# Nanobody design against a YgiT-type zinc finger protein

The target, a bacterial YgiT-type zinc finger domain-containing protein: MKPTDPASCPLCGGRQESGTTTFTAELGFGVVVIRNVPARICQQCGEAWIDDAVAEALERRVNDARVQRQQVAVFAM

The starting binder, a 122-residue nanobody: QVQLQESGGGLVQAGGSLRLSCAASGRTSSISSMGWFRQAPGKEREFVAAVNLIYGRTYNADSVKGRFTISRDNAKNTVSLQMNSLKPEDTAVYYCAAVVRDIRTFLQEIYWGQGTQVTVSS

A model of the two together, with the target as the first chain:
Amino acid sequence: MKPTDPASCPLCGGRQESGTTTFTAELGFGVVVIRNVPARICQQCGEAWIDDAVAEALERRVNDARVQRQQVAVFAM
Amino acid sequence: QVQLQESGGGLVQAGGSLRLSCAASGRTSSISSMGWFRQAPGKEREFVAAVNLIYGRTYNADSVKGRFTISRDNAKNTVSLQMNSLKPEDTAVYYCAAVVRDIRTFLQEIYWGQGTQVTVSS
Repeated sequence: MKPTDPASCPLCGGRQESGTTTFTAELGFGVVVIRNVPARICQQCGEAWIDDAVAEALERRVNDARVQRQQVAVFAM
Repeated sequence: QVQLQESGGGLVQAGGSLRLSCAASGRTSSISSMGWFRQAPGKEREFVAAVNLIYGRTYNADSVKGRFTISRDNAKNTVSLQMNSLKPEDTAVYYCAAVVRDIRTFLQEIYWGQGTQVTVSS
């Protein structure tokens, strides 16, 4: 079940703080790096959790690069 | 579609050491982090240690800092938990966990192993 409480880490129950993270998506023929992705960073286990809306935005960016067959793309959010 | 198998549990005297291992199989390229958790009888599962597999950073619960060390072996998709200076209160079933990030949706799921018993006698 995906967490709905932004203060509590879904894995370990630790306190979360707002921050950013970097995701890398492998396309096979290329790679996409997305910087400054908004995330909740667990202060106990370090895992970064993103909201559904952020995940949708990432998916759209990566899919655009896939359709255009970009070999290397770097974006910032 | 990630399967986790723990090993290395057992009976040990207080002050002793054990090393747990967790081997991941299946679609392991999507694992973003792995960790160890434990559950003693009548208690909730609690965090022990984790490693971020992308950045290599490790994390420990306060109750085990200085005594337990998590480490990774990229060649085998294996993480280990070195447990030193064991105490009776460390007695629990230890579970391996992995966080998988879907490469298309970026949504995350948590996978759990079956657990391995650690018993620390006084």

The target site comprised loop residues (P10, L11, C12, Q44, C45, I50), strand residues (F23, G46 to W49) and a helical face (D52, A55, L58, E59, V62). Numbering is sequential along each chain and follows no antibody scheme.

All structures, and every gain, loss or tie in binding, were computational estimates rather than measurements. Each mutant was built on and compared with the best design so far, called the template.

## 1. L107K and E109W

Benchmarked against the starting template, the L107K/E109W mutant ranked higher for predicted binding. In CDR3, L107 had rested on target A55, whereas lysine only grazed target D52, A55 and E56. Position 109 had no stable contact before or after, and binder R104 lost its unfavorable proximity to target R66. Extra positive charge may have suited the acidic helix, but neither change was tested alone. Both entered the template.

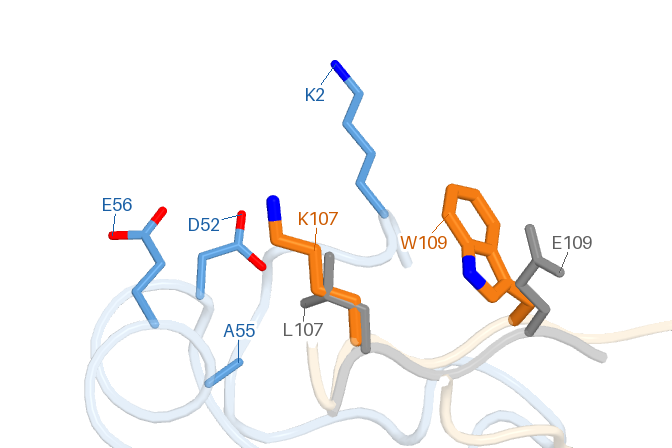
L107K and E109W with target K2, D52, A55 and E56, showing old side chains in gray, new ones in orange and target residues in blue. Throughout, dashed lines are the polar contacts of just the one model drawn; a bond that most other predictions lack is treated as absent in the text.

## 2. F106I

The F106I mutant was expected to bind more weakly than the template. The CDR3 phenylalanine had lain against target A55, L58, E59 and V62. Isoleucine touched target F23 but no longer reached V62, and binder R101 lost its salt bridge to target E47 and its hydrogen bond to the A48 backbone. The smaller, branched side chain probably filled the helical face less well. F106 stayed.

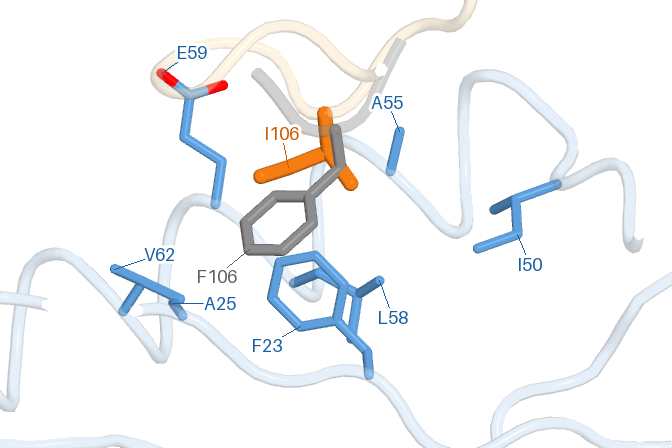
F106I with target F23, A55, L58, E59 and V62.

## 3. V99G and F106G

When V99G and F106G were introduced, the predicted complex was far weaker. In the template's CDR3, V99 had covered target L11, E47 and W49, and F106 the target helix. The mutant could not be placed reliably, so its contacts were unknown. Glycine removes hydrophobic surface and loosens a loop, and either effect could have mattered. Neither change was kept.

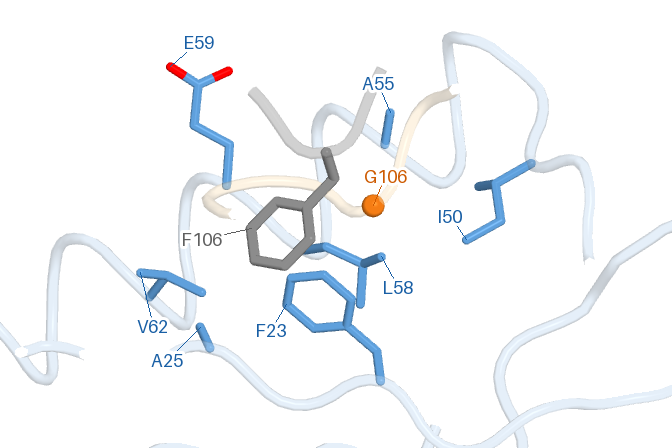
F106G with target F23, I50, A55, L58, E59 and V62.

## 4. S33T

Per the model, S33T probably boosted affinity. Serine and threonine at this CDR1 position both hydrogen-bonded to target E47, so the contacts did not explain the gain. Threonine's extra methyl group may have steadied the hydroxyl in a useful orientation. This mutant became the template.

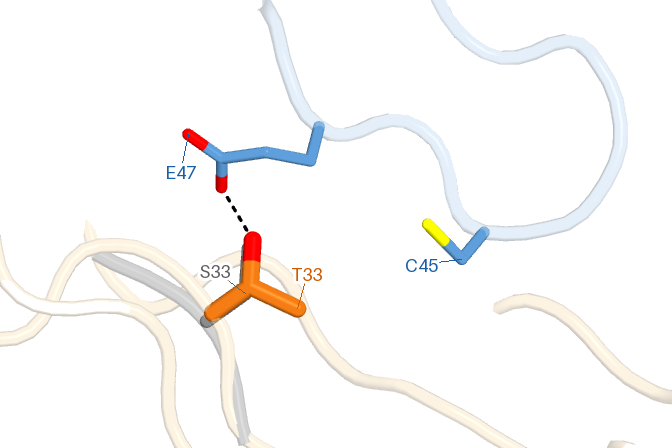
S33T with target C45 and E47.

## 5. A50Q

A50Q was predicted to hurt binding badly. Both side chains at this CDR2 position touched target C45, but with glutamine, binder F47 came off target Q44 and C45, and binder Y59 off target G46. Binder T105 and K107 gained contacts on the helix, including a K107 salt bridge to target E56, without compensating. The long polar side chain probably crowded its aromatic neighbors. A50 stayed.

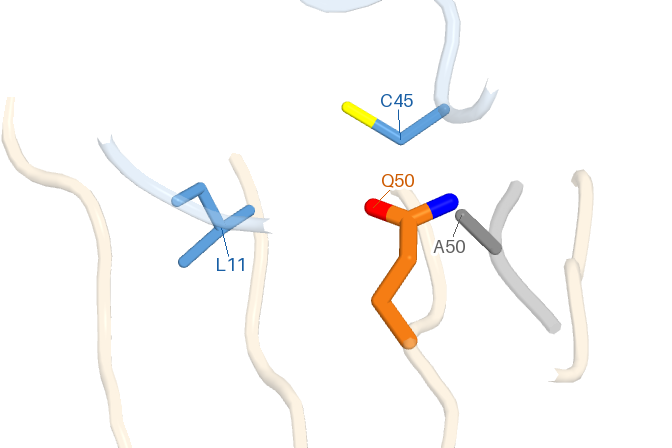
A50Q with target L11 and C45.

## 6. G56D

With G56D, predicted binding was comparable to the template's. This CDR2 position had no lasting contact as glycine or aspartate, so the new charge presumably lay too far from the target to matter. The change was not kept.

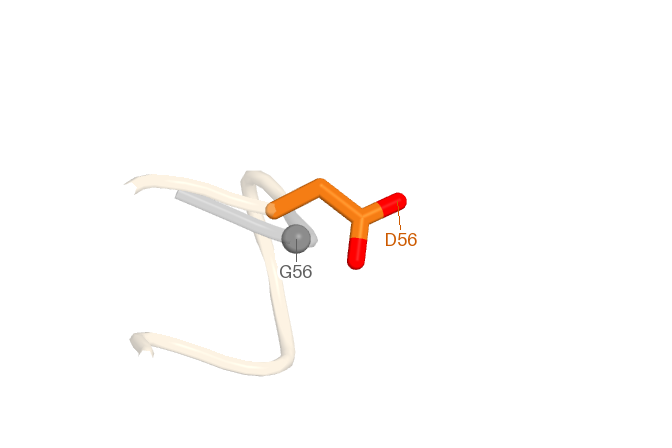
G56D, with no target residue close enough to draw.

## 7. R101Y and T105R

Against the template, the R101Y/T105R mutant ranked far lower for predicted binding. In CDR3, tyrosine preserved R101's contact with target F23, but not its salt bridge to E47 or its hydrogen bond to the A48 backbone. T105 had brushed target A55 and E59, while arginine there found no stable partner. Binder I103 gained target A25, and binder F106 lost target A55. Losing R101's polar bonds was a plausible cause, though T105R may have contributed. Both changes were dropped.

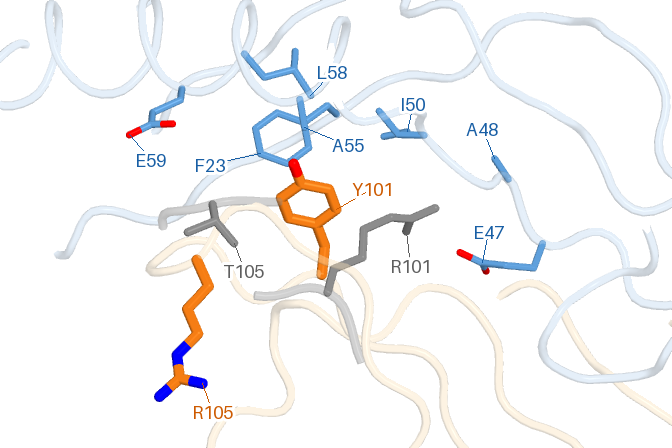
R101Y and T105R with target F23, E47, A48, A55 and E59.

## 8. T33I and V99S

The T33I/V99S mutant was expected to bind much more weakly than the template. Isoleucine replaced T33's hydrogen bond to target E47 with nonpolar contact on C45 and E47. Serine at 99 hydrogen-bonded to target E47 but gave up valine's packing on L11 and W49, and binder W112 also left target L11. Swapping the polar and hydrophobic roles apparently fitted the site poorly. The template stood.

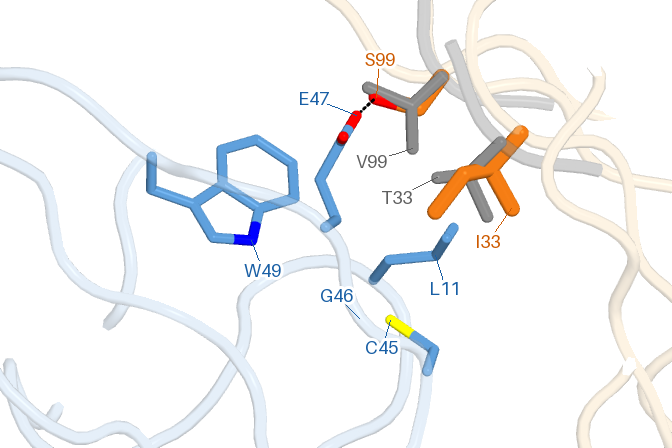
T33I and V99S with target L11, C45, E47 and W49.

## 9. A50V

When A50V was introduced, the modelled complex was about as tight as before. Valine touched target C45 as alanine had. Binder F47 lost target C45 and binder Y59 lost target G46, while binder T105 gained target E59. The position seemed to tolerate a compact hydrophobic group better than it had glutamine. Alanine was retained.

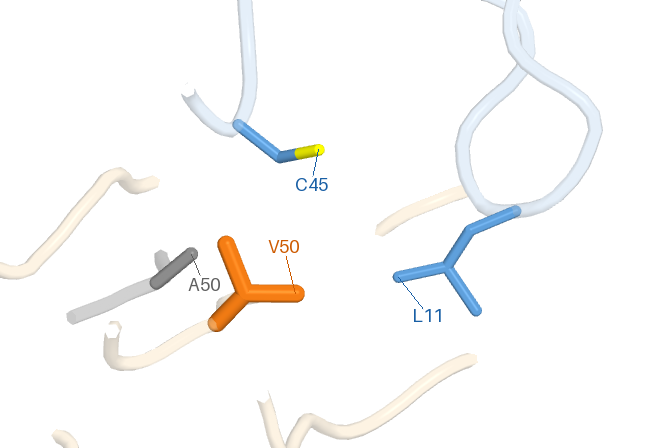
A50V with target L11 and C45.

## 10. A50M and R101F

Per the model, A50M with R101F probably lowered affinity sharply. Methionine reached target L11 as well as C45. Phenylalanine lay on target F23 and I50 but could not reproduce arginine's bonds to E47 and A48, and binder Q108 also lost its hydrogen bond to target E47. The added hydrophobic contact may have come at the price of leaving that carboxylate short of partners. Neither change was kept.

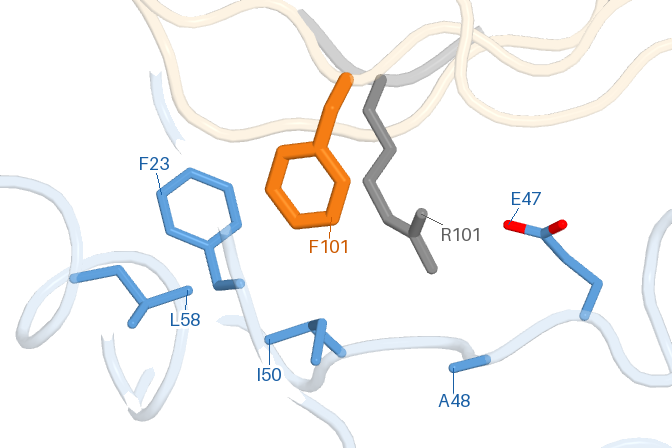
R101F with target F23, E47, A48 and I50.

## 11. I103L and W109E

I103L with W109E made little difference to predicted binding. Neither CDR3 position held a stable target contact before or after. Restoring glutamate at 109 without evident cost hinted that L107K had mattered more in mutant 1, although I103L could have masked a loss. The template was unchanged.

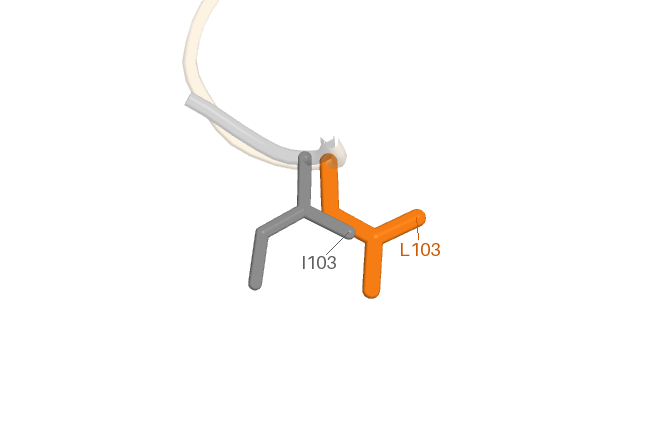
I103L, with no target residue near enough to show.

## 12. V99K and R101F

With V99K and R101F, binding was predicted to be poorer. Lysine took over the bonds to target E47 and the A48 backbone that R101 had made, while phenylalanine rested on target F23 and I50. However, position 99 lost target L11, and binder A50, F106 and Q108 lost their links to target C45, A55 and E47, respectively. Moving the positive charge apparently disturbed more than new contacts with target A25 and I50 could repay. Both changes were discarded.

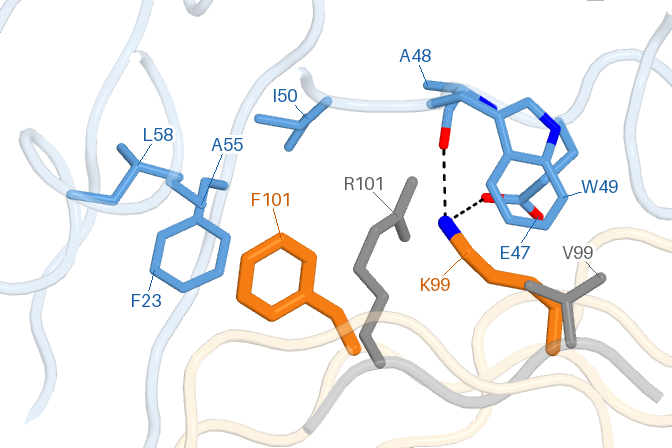
V99K and R101F with target F23, E47, A48, W49 and I50.

## 13. S30G and I103L

Benchmarked against the template, the S30G/I103L mutant ranked higher for predicted binding. Neither position 30 in CDR1 nor 103 in CDR3 engaged the target steadily in either form, so direct contacts offered no explanation. Glycine may have eased the CDR1 backbone into a better shape, but it was never tested alone. Both changes were carried forward.

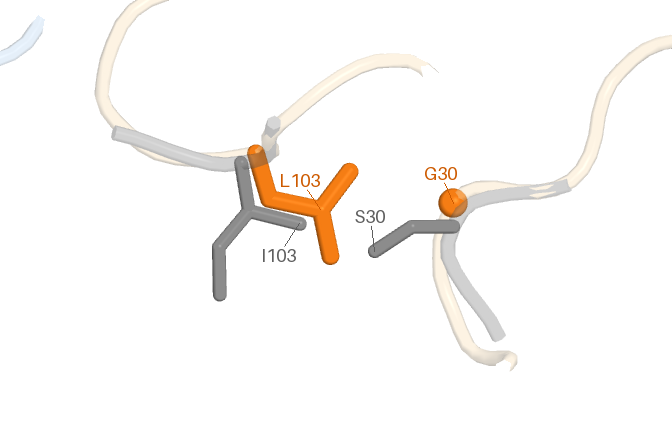
S30G and I103L, with no target residue within drawing range.

## 14. T33K and R101W

The T33K/R101W mutant was expected to bind far more weakly than the template. Lysine replaced threonine's hydrogen bond to target E47 with a salt bridge and also bonded to the C45 backbone. Tryptophan covered target F23 and I50 and hydrogen-bonded to E47, but lacked arginine's charge and its bond to A48. Binder A50, Y59 and R104 lost their links to target C45, Q44 and E59, respectively, suggesting that the bulkier pair unsettled the wider interface. The template stood.

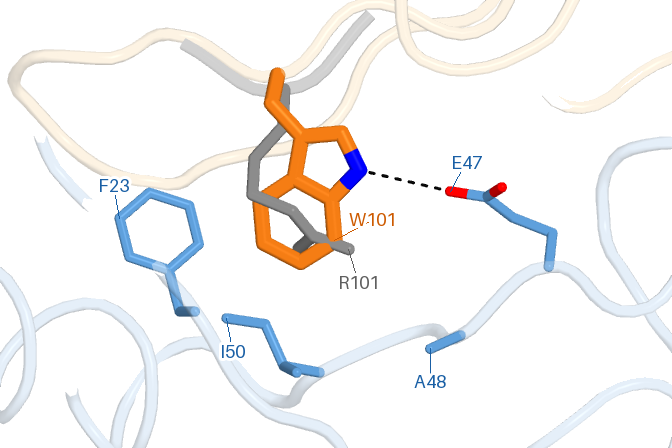
R101W with target F23, E47, A48 and I50.

## 15. T33S and T105S

When T33S and T105S were introduced, the predicted complex was weaker. Position 33 kept its hydrogen bond to target E47. In this template T105 sat against target E59, but serine only skimmed A55 and E59, and binder R104 lost its salt bridge to target E59. Mutant 4 had already favored threonine at 33, so the share due to T105S was uncertain. Both threonines stayed.

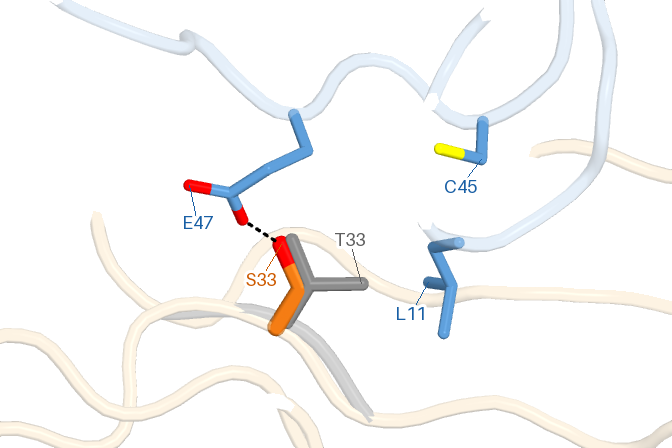
T33S with target L11, C45 and E47.

## 16. Y55E and W109E

Per the model, Y55E with W109E probably left affinity about the same. Neither position 55 in CDR2 nor 109 in CDR3 had a steady target partner before or after. Binder N52 gained a hydrogen bond to the target G46 backbone, with no evident net benefit. The changes were not adopted.

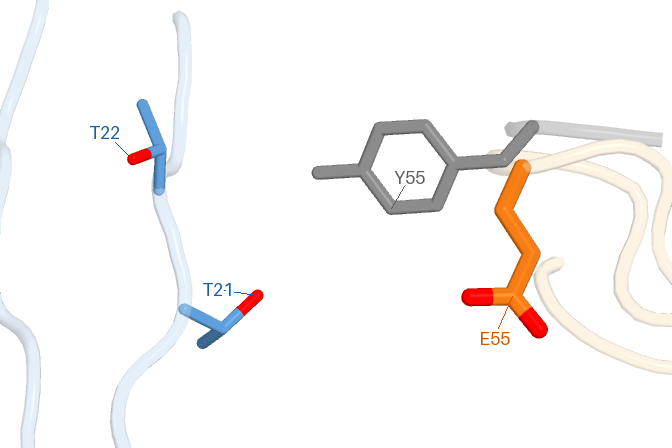
Y55E with target T21 and T22.

## 17. F106K and I110S

F106K with I110S was predicted to hurt binding severely. In CDR3, F106 had covered target F23 and the helical face, and I110 had covered target P10, L11 and W49. No reliable binding arrangement emerged for the mutant, probably because two hydrophobic anchors had turned polar at once. Neither change was kept.

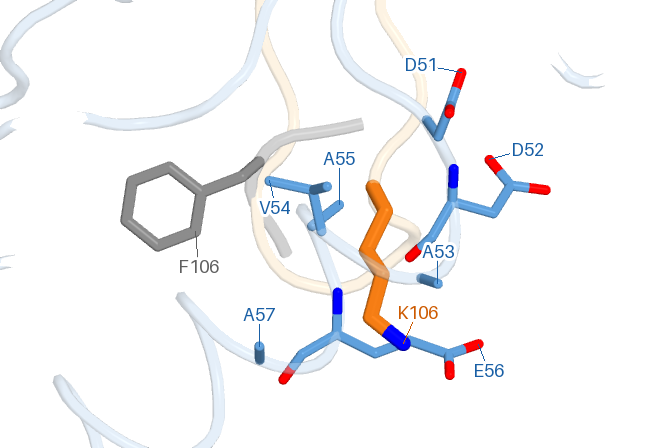
F106K, with the mutant laid onto the template's pose, beside target D51 to A57.

## 18. Y55H and F106N

With Y55H and F106N, binding was expected to be poorer. Binder position 55 still made no stable contact. Asparagine at 106 kept target F23 and A55 but lost L58, E59 and V62. Binder R101 lost its bonds to target E47 and A48, as in mutant 2, and binder R104 lost its salt bridge. This suggested that the F106 ring also helped position the surrounding loop. The template was retained.

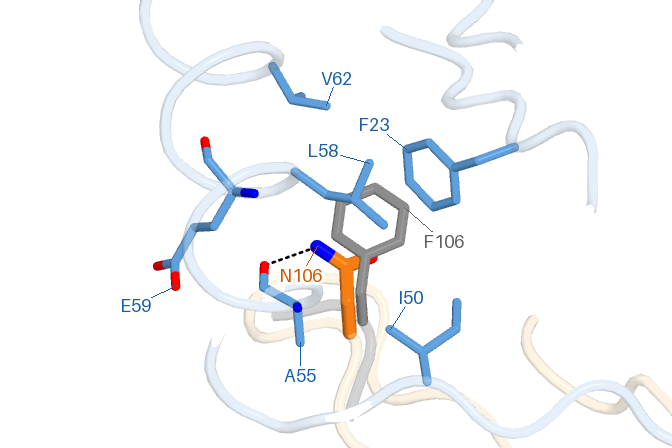
F106N with target F23, A55, L58, E59 and V62.

## 19. T105N

Against the template, the T105N mutant ranked lower for predicted binding. Threonine had rested on target E59, whereas asparagine made only glancing contact with A55 and E59. The salt bridge from binder R104 to target E59 disappeared, as in mutant 15, so threonine's branched shape may have helped seat this stretch of CDR3. T105 stayed.

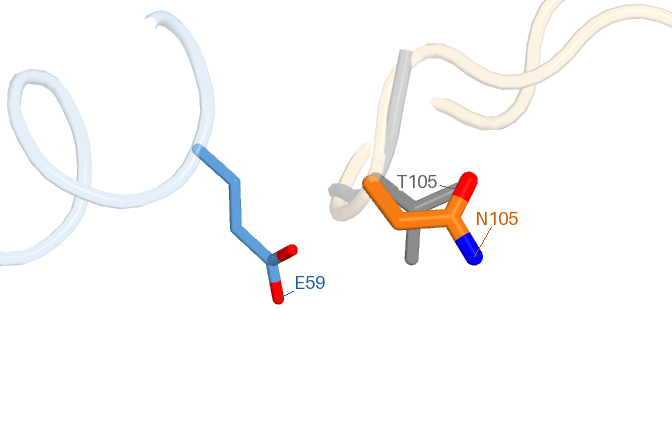
T105N with target E59.

## The final design

The best design overall was mutant 13, which carried S30G, S33T, I103L, L107K and E109W. It ranked far above the starting nanobody for predicted binding, and its interface was modelled with confidence.

Its sequence: QVQLQESGGGLVQAGGSLRLSCAASGRTSGISTMGWFRQAPGKEREFVAAVNLIYGRTYNADSVKGRFTISRDNAKNTVSLQMNSLKPEDTAVYYCAAVVRDLRTFKQWIYWGQGTQVTVSS

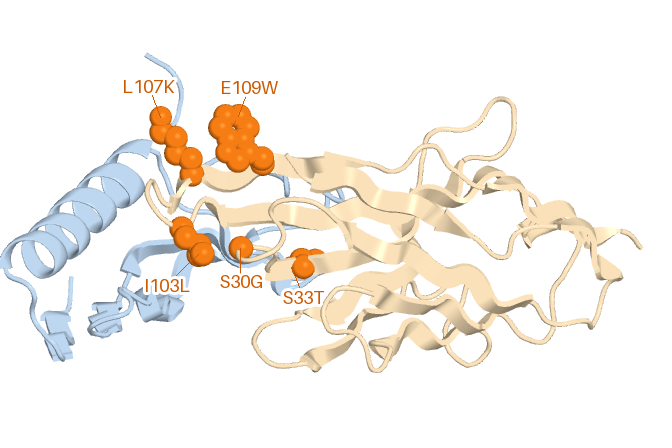
The final complex, with the target in pale blue, the binder in pale orange and side chains that differ from the start as orange spheres.

## What this target wants from a binder

The predictions favored polar partners around target E47, supplied by binder S32, T33, R101 and Q108. Threonine outranked serine at 33. Arginine at 101 combined a salt bridge, a backbone hydrogen bond and contact with target F23. Every mutant replacing it ranked lower, although each carried a second change.

They also favored hydrophobic cover beside that polar center: an aromatic F106 on the target helix, and aliphatic V99 and I110 over target L11 and W49. Binder F37, F47, Y59 and W112, never varied, lined the target loops, and binder position 50 did best with a small alanine or valine. Binder T105 and R104 engaged target E59.

The models argued against smaller or polar residues at 106 and long side chains at 50. On the evidence of paired changes, they also disfavored bulky residues at 33 and polar ones at 99 or 110. Binder positions 55, 56 and 109 appeared tolerant. Every predicted gain came from conservative or peripheral changes that left the central contacts in place.